Engineer: The target is a bacterial toxin 28 domain-containing protein from the Terrabacteria group.

Target sequence: MKNQQLVATKAVDKVDDVTNVNDPYNIAKQGGKHSGFYNEYAKKPDSQIRKGIESINKQISEHQKKIEAPQKFIPDFDNLDPRQQKALPDKWQSGINRQSEQKTISSSAKLIS

Starting nanobody, numbered sequentially along its chain: QVQLQESGGGLVQAGGSLRLSCTTSGLNSSILVISWFRQAPGEEREFVGAINLVLDTTDYADSVKGRFTISRDNAKNTFYLQMNSLKTEDTAVYYCAASKHILRRDEALVDYWGQGTQVTVSS

The two are predicted to dock like this:
């Protein structure tokens, strides 16, 4: 067995550690998902990071409102194709999930120190 | 893997108080909501209350507003349901739940369930 596969197997065993699999900060820092966001945010002063967190919170709140009451934000939502009626809230939910991970990265990088 | 374990259930007199605990392990940033549901014998499971972990806001069913309070202790990885002014109608199995979805009242959107803890309110 190649040492690369054995290392990947041990990384998979370490990935059984839920923190490492679901740790957006470490994933982003190591070049994975959100790495571009991490690289930009790691260079920012604390005040800009806090403003970014505030902006993320506002965007999450706005998406939540859209999911709760799409008719308030999309004229004729009830007349859309049923697949669109599902896909739009699903897209807003995906945005919330992505932004929640970005908030975790921002909080870990600066507010810990 | 997210695991939830409820404790603190038991027998209490009407008008009394009880605090339920939901001890979590493996909780991560993909979990957006921790919620409580309950199910009385012969009835459908119903929403009790929830905490949005991103915005730190709470939401409660009308039947428990003002009597029940959700809080958290991050050092113990535990969420609490403080139940005051208990009524016989509060008798149920109480479940802690975790969801990756921001909507909190729909049990179909729950990703992880605890085993449940029995609360019995005697008159």
């Amino acid at each position: 067995m190649k040492n690369q596969q054995l290392v990947a197997t041990k990384a998979v065993d370490k990935v059984d550690d839920v923190t490492n699999v679901n740790d957006p900060y470490n994933i982003a820092k190591q070049g994975g998902k959100h790495s571009g966001f991490y690289n930009e945010y790691a260079k920012k002063p604390d005040s800009q990071i806090r403003k970014g967190i505030e902006s993320i919170n506002k965007q999450i709140s706005e998406h939540q409102k859209k999911i709760e009451a799409p008719q308030k934000f999309i004229p004729d939502f009830d007349n859309l194709d049923p697949r669109q009626q599902k896909a739009l809230p699903d897209k807003w939910q995906s945005g919330i999930n992505r932004q929640s991970e970005q908030k975790t990265i921002s909080s870990s990088a600066k507010l810990i120190s | 893997q997210v695991q939830l374990q409820e404790s603190g259930g038991g027998l209490v007199q009407a008008g009394g108080s009880l605090r339920l605990s939901c001890t979590t392990s493996g909780l991560n940033s993909s979990i957006l909501v921790i919620s409580w549901f309950r199910q009385a014998p012969g009835e459908e499971r119903e929403f009790v209350g929830a905490i949005n972990l991103v915005l730190d806001t709470t939401d409660y069913a009308d039947s428990v507003k003002g009597r029940f309070t959700i809080s958290r202790d991050n050092a113990k990885n535990t969420f609490y349901l403080q139940m005051n002014s208990l009524k016989t109608e509060d008798t149920a199995v109480y479940y802690c739940a975790a969801s990756k979805h921001i909507l909190r009242r729909d049990e179909a959107l729950v990703d992880y369930w605890g085993q449940g803890t029995q609360v019995t309110v005697s008159s």

Analyst: Every structure and change in binding discussed here is predicted rather than measured.

Engineer: What does L55K+L103R do to the nanobody?

Analyst: It is expected to make a far weaker binder. In the parent, Leu55 of CDR2 rests against the target's helical residues Asn57, Ile60 and Ser61, while Leu103 of CDR3 lies against target Ile67 and Glu68. The variant has no reliable pose. Charged side chains may replace this hydrophobic packing poorly, but their effects can't be separated here.

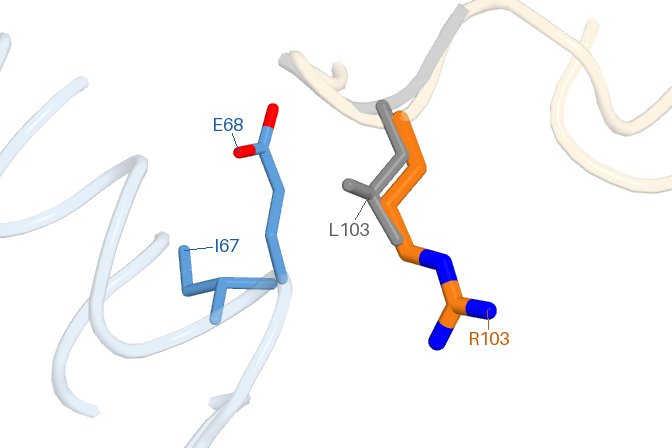
L103R laid onto the parent's pose, with the old side chain gray, the new one orange, and target Ile67 and Glu68 blue. These views use one predicted model apiece and draw its polar contacts as dashes; only those that persist from model to model count as bonds in the text.

Engineer: And L103Y alone?

Analyst: Predicted binding is about the same, so the parent stays. Tyrosine keeps the contact with target Glu68 but loses Ile67, suggesting that this position has some latitude.

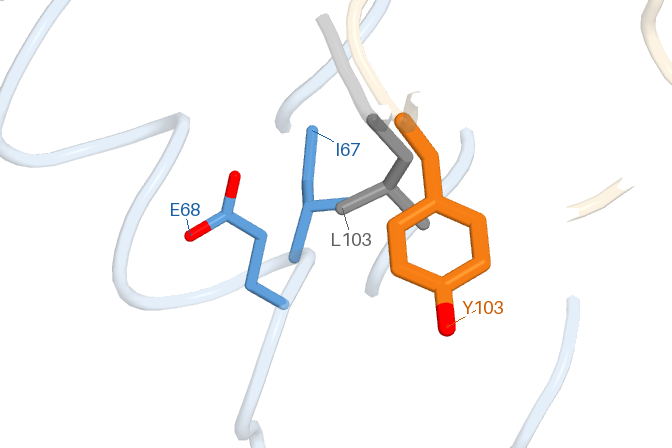
L103Y beside target Ile67 and Glu68.

Engineer: How does L55F fare?

Analyst: A much weaker binder is expected. Leucine's packing on target Asn57, Ile60 and Ser61 gives way to a complex that can't be modelled with confidence. Phenylalanine is also hydrophobic, so the difficulty may be its larger, flatter shape.

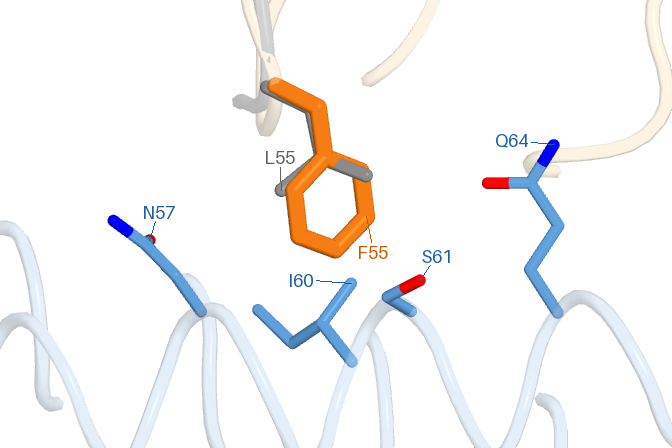
L55F laid onto the parent's pose, with target Asn57, Ile60, Ser61 and Gln64.

Engineer: What about N52S+V54D, both in CDR2?

Analyst: That pair is also expected to be a far weaker binder. The parent's Asn52 hydrogen-bonds to target Gln64, and its Val54 backbone to target Lys103, whereas the variant's placement is uncertain. Serine might be too short to reach, or aspartate costly to take out of water, but neither mutation is tried alone.

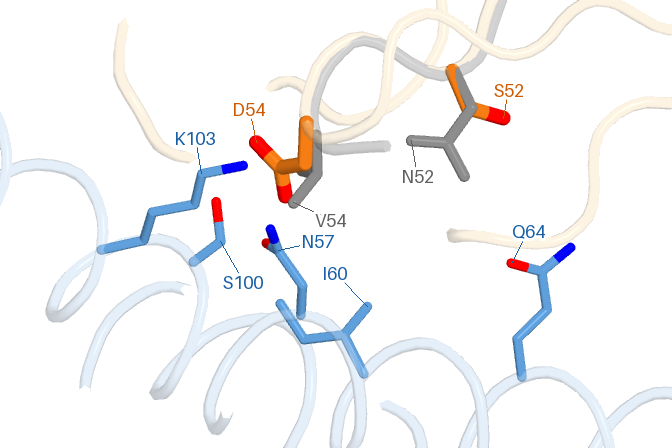
N52S+V54D laid onto the parent's pose, with target Asn57, Ile60, Gln64, Ser100 and Lys103.

Engineer: What happens with K100Q in CDR3?

Analyst: The prediction is a weaker binder. The parent's Lys100 hydrogen-bonds to target Gln93 through its backbone, and the variant yields no dependable pose. Glutamine offers the same backbone, so that contact doesn't explain the loss.

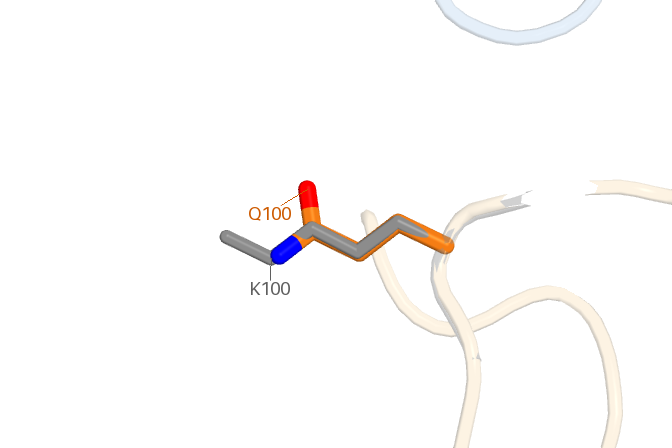
K100Q laid onto the parent's pose, with no target residue near enough to draw.

Engineer: And K100T+L103F?

Analyst: It is expected to bind about as well as the parent, which remains the starting design. Thr100 only grazes target Gln93 and Asn97, without the earlier backbone bond, while Phe103 covers target Ile67 and Glu68 as leucine does. Elsewhere, the binder's Ile102 gains a backbone hydrogen bond to target Gln64, and its Asp59 comes near the similarly charged target Glu68. Gains and losses may cancel.

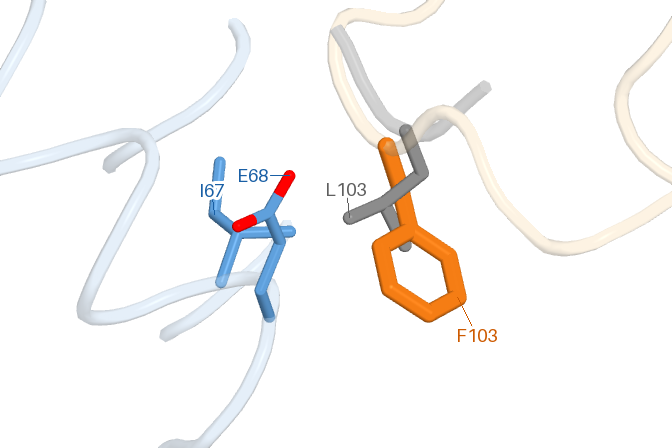
L103F beside target Ile67 and Glu68.

Engineer: The next round is L55M+I102V. What is the result?

Analyst: It is expected to be a much weaker binder. In the parent, Leu55 sits on its helical patch, and Ile102 nestles against target Gln64, Gln93 and Ile96, with a backbone hydrogen bond to Gln93. No trustworthy pose emerges for the variant. Methionine is more flexible than leucine and valine is shorter than isoleucine, so either could loosen a close fit.

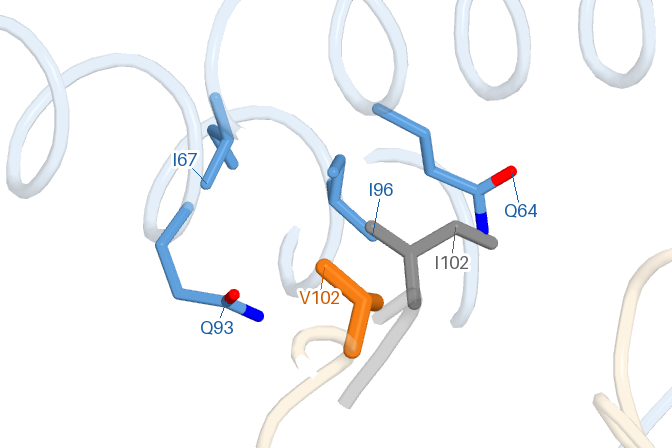
I102V among target Gln64, Ile67, Gln93 and Ile96.

Engineer: What does S29Y+S30T do in CDR1?

Analyst: This variant is expected to be a stronger binder, and it becomes the parent. Ser29 touches only target Pro24, whereas Tyr29 reaches target Asp23, Pro24 and Glu101. Neither serine nor threonine at binder position 30 makes a lasting contact. Aromatic rings often pack well on proline, so tyrosine's broader surface is a plausible explanation, though this round doesn't isolate it.

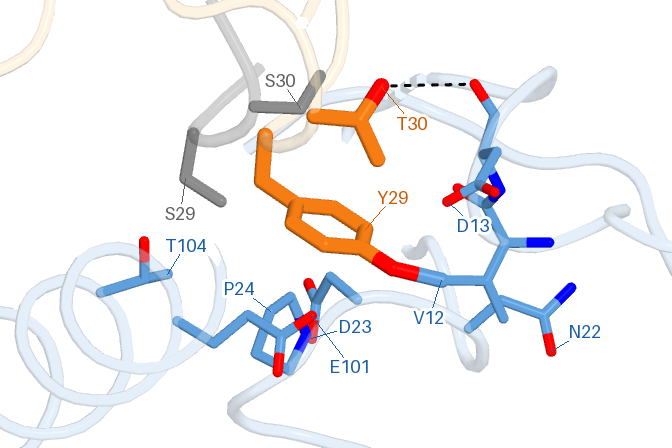
S29Y+S30T with nearby target residues, including Asn22, Asp23, Pro24 and Glu101.

Engineer: And D106N in CDR3?

Analyst: A stronger binder is expected again, and the mutation is carried forward. Neither aspartate nor asparagine here touches the target consistently, so the contacts offer no explanation. Removing a negative charge might affect the loop's shape or longer-range electrostatics.

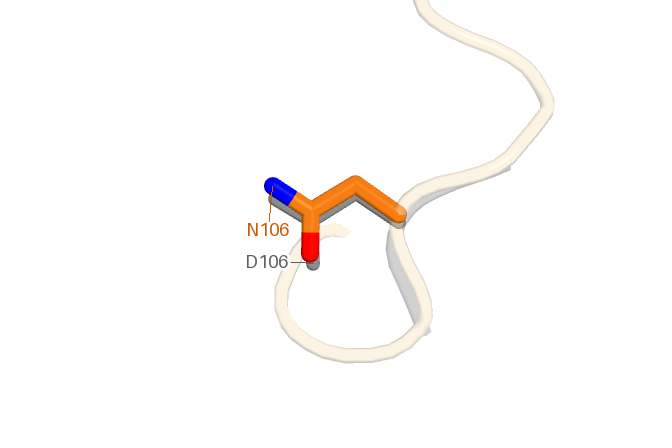
D106N, with no target residue near enough to draw.

Engineer: How does Y29L compare with that parent?

Analyst: It is expected to be a weaker binder, so tyrosine stays. In this parent, Tyr29 lies against target Pro24 and Glu101. Leucine retains only Pro24, and the pose moves. This suggests that the ring's reach or shape matters beyond simple hydrophobicity.

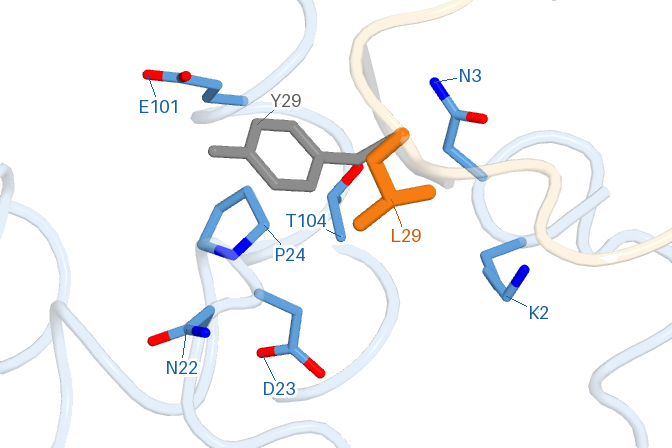
Y29L with nearby target residues, including Asn22, Asp23, Pro24 and Glu101.

Engineer: What about L55D?

Analyst: That is predicted to give a far weaker binder. Aspartate hydrogen-bonds to target Ser61, replacing leucine's packing across Asn57, Ile60 and Ser61. Binder Val54 now leans on target Ile60 but loses its backbone bond to target Lys103, and binder Ile102 stops packing against target Gln93. One new hydrogen bond probably can't repay the lost packing and the cost of putting a charge beside an isoleucine.

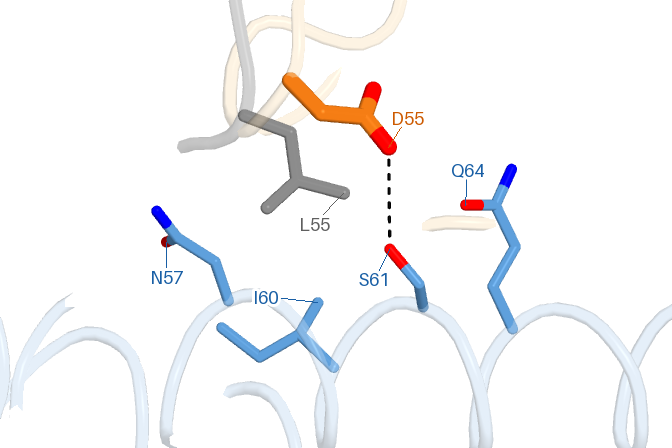
L55D beside target Asn57, Ile60, Ser61 and Gln64.

Engineer: What does R104P in CDR3 do?

Analyst: It is expected to make a stronger binder, and it joins the parent. Arg104 forms a salt bridge with target Glu68, while proline merely brushes target Gln64, so the contacts don't account for the gain. Proline restricts the backbone and may hold the loop in a suitable shape. Salt bridges can also be worth little when water competes for both charges.

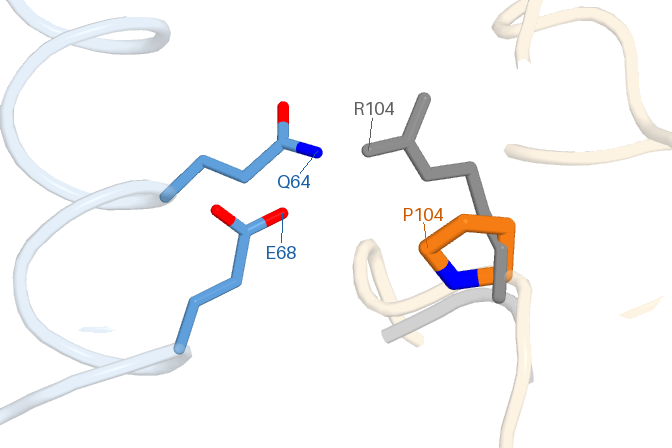
R104P beside target Gln64 and Glu68.

Engineer: How does L55F fare on this parent?

Analyst: A weaker binder is expected, though the drop is smaller than before. Phenylalanine meets the same target residues as leucine, Asn57, Ile60 and Ser61, but the nanobody shifts. Its Val54 gains contact with target Ile60, and its Asn52 loses the hydrogen bond to target Gln64. The ring seems to fit only by displacing its surroundings.

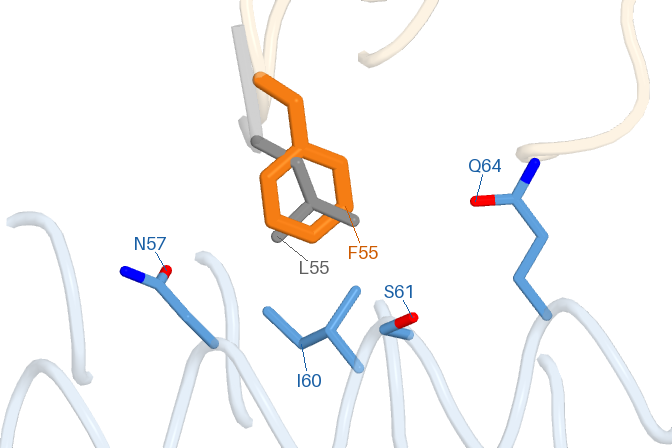
L55F beside target Asn57, Ile60, Ser61 and Gln64.

Engineer: And H101Y in CDR3?

Analyst: This too is expected to be a weaker binder. His101 both packs against target Gln93 and hydrogen-bonds to it, while tyrosine keeps only the packing. The pose changes, costing binder Asn52 its bond to target Gln64 and binder Ile102 its packing with target Gln93. Histidine's compact ring probably places a polar atom where tyrosine can't.

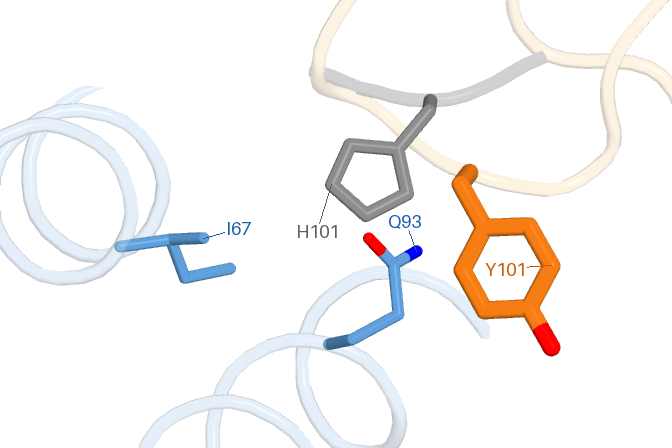
H101Y beside target Ile67 and Gln93.

Engineer: What happens with L53M in CDR2?

Analyst: Expected binding is essentially unchanged, and the parent keeps leucine. Neither side chain has a persistent contact with the target, which fits the neutral result.

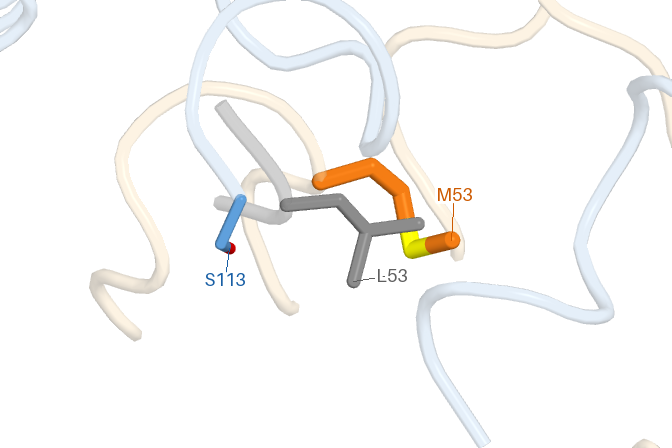
L53M with target Ser113.

Engineer: What about H101N+P104K?

Analyst: The pair is expected to be a far weaker binder. Asn101 only skims target Gln93, losing histidine's hydrogen bond and packing. Lys104 trades proline's light touch on target Gln64 for a salt bridge with target Glu68. The pose moves, and binder Val54 picks up target Ile60. Neither mutation can be blamed alone, but restoring the salt bridge doesn't rescue this variant.

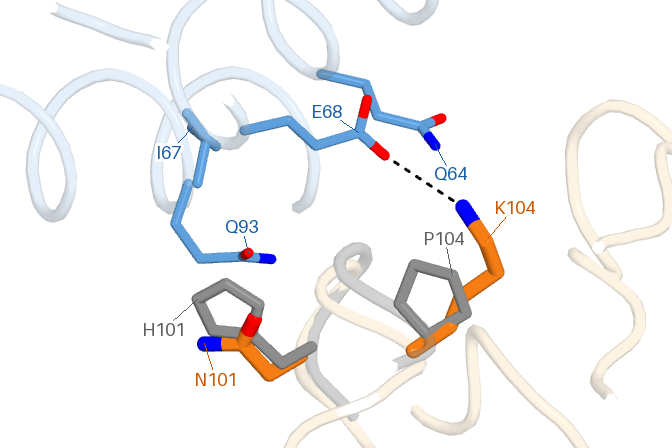
H101N+P104K with target Gln64, Ile67, Glu68 and Gln93.

Engineer: Which design is best overall?

Analyst: The one carrying S29Y+S30T+R104P+D106N. It is expected to be a far stronger binder than the starting nanobody, and its interface is modelled with confidence.

Final sequence: QVQLQESGGGLVQAGGSLRLSCTTSGLNYTILVISWFRQAPGEEREFVGAINLVLDTTDYADSVKGRFTISRDNAKNTFYLQMNSLKTEDTAVYYCAASKHILPRNEALVDYWGQGTQVTVSS

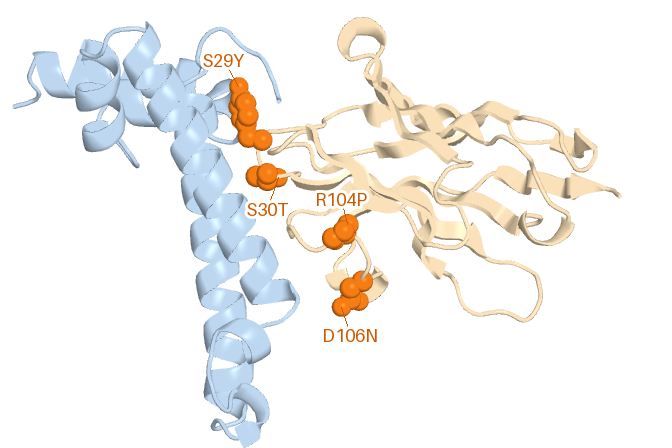
The whole final complex, with the target pale blue, the binder pale orange and the side chains that differ from the start as orange spheres.

Engineer: So what does this target want from a binder?

Analyst: In CDR2, the predictions favor leucine at 55, against target Asn57, Ile60 and Ser61. Nearby, binder Asn52 hydrogen-bonds to target Gln64, and the Val54 backbone to target Lys103. In CDR1 they favor a broad aromatic side chain, Tyr29, which in the final model covers target Asn22, Asp23 and Pro24.

In CDR3 they favor His101, which packs and hydrogen-bonds at target Gln93, beside the branched, hydrophobic Ile102 against target Gln64, Gln93 and Ile96. Binder Lys100 stays, its backbone now bonding to target Asn97. Binder position 103, by target Ile67 and Glu68, accepts leucine or an aromatic ring. Proline at 104 and neutral asparagine at 106 are preferred despite making little or no contact.

The predictions argue against charge or an aromatic ring at binder position 55, leucine at 29, glutamine at 100 and tyrosine at 101. Mutations at 52, 54 and 102 call for caution, though they appear only in pairs. A hydrogen bond to target Ser61 or a salt bridge to target Glu68 doesn't appear worth pursuing at the expense of the surrounding fit.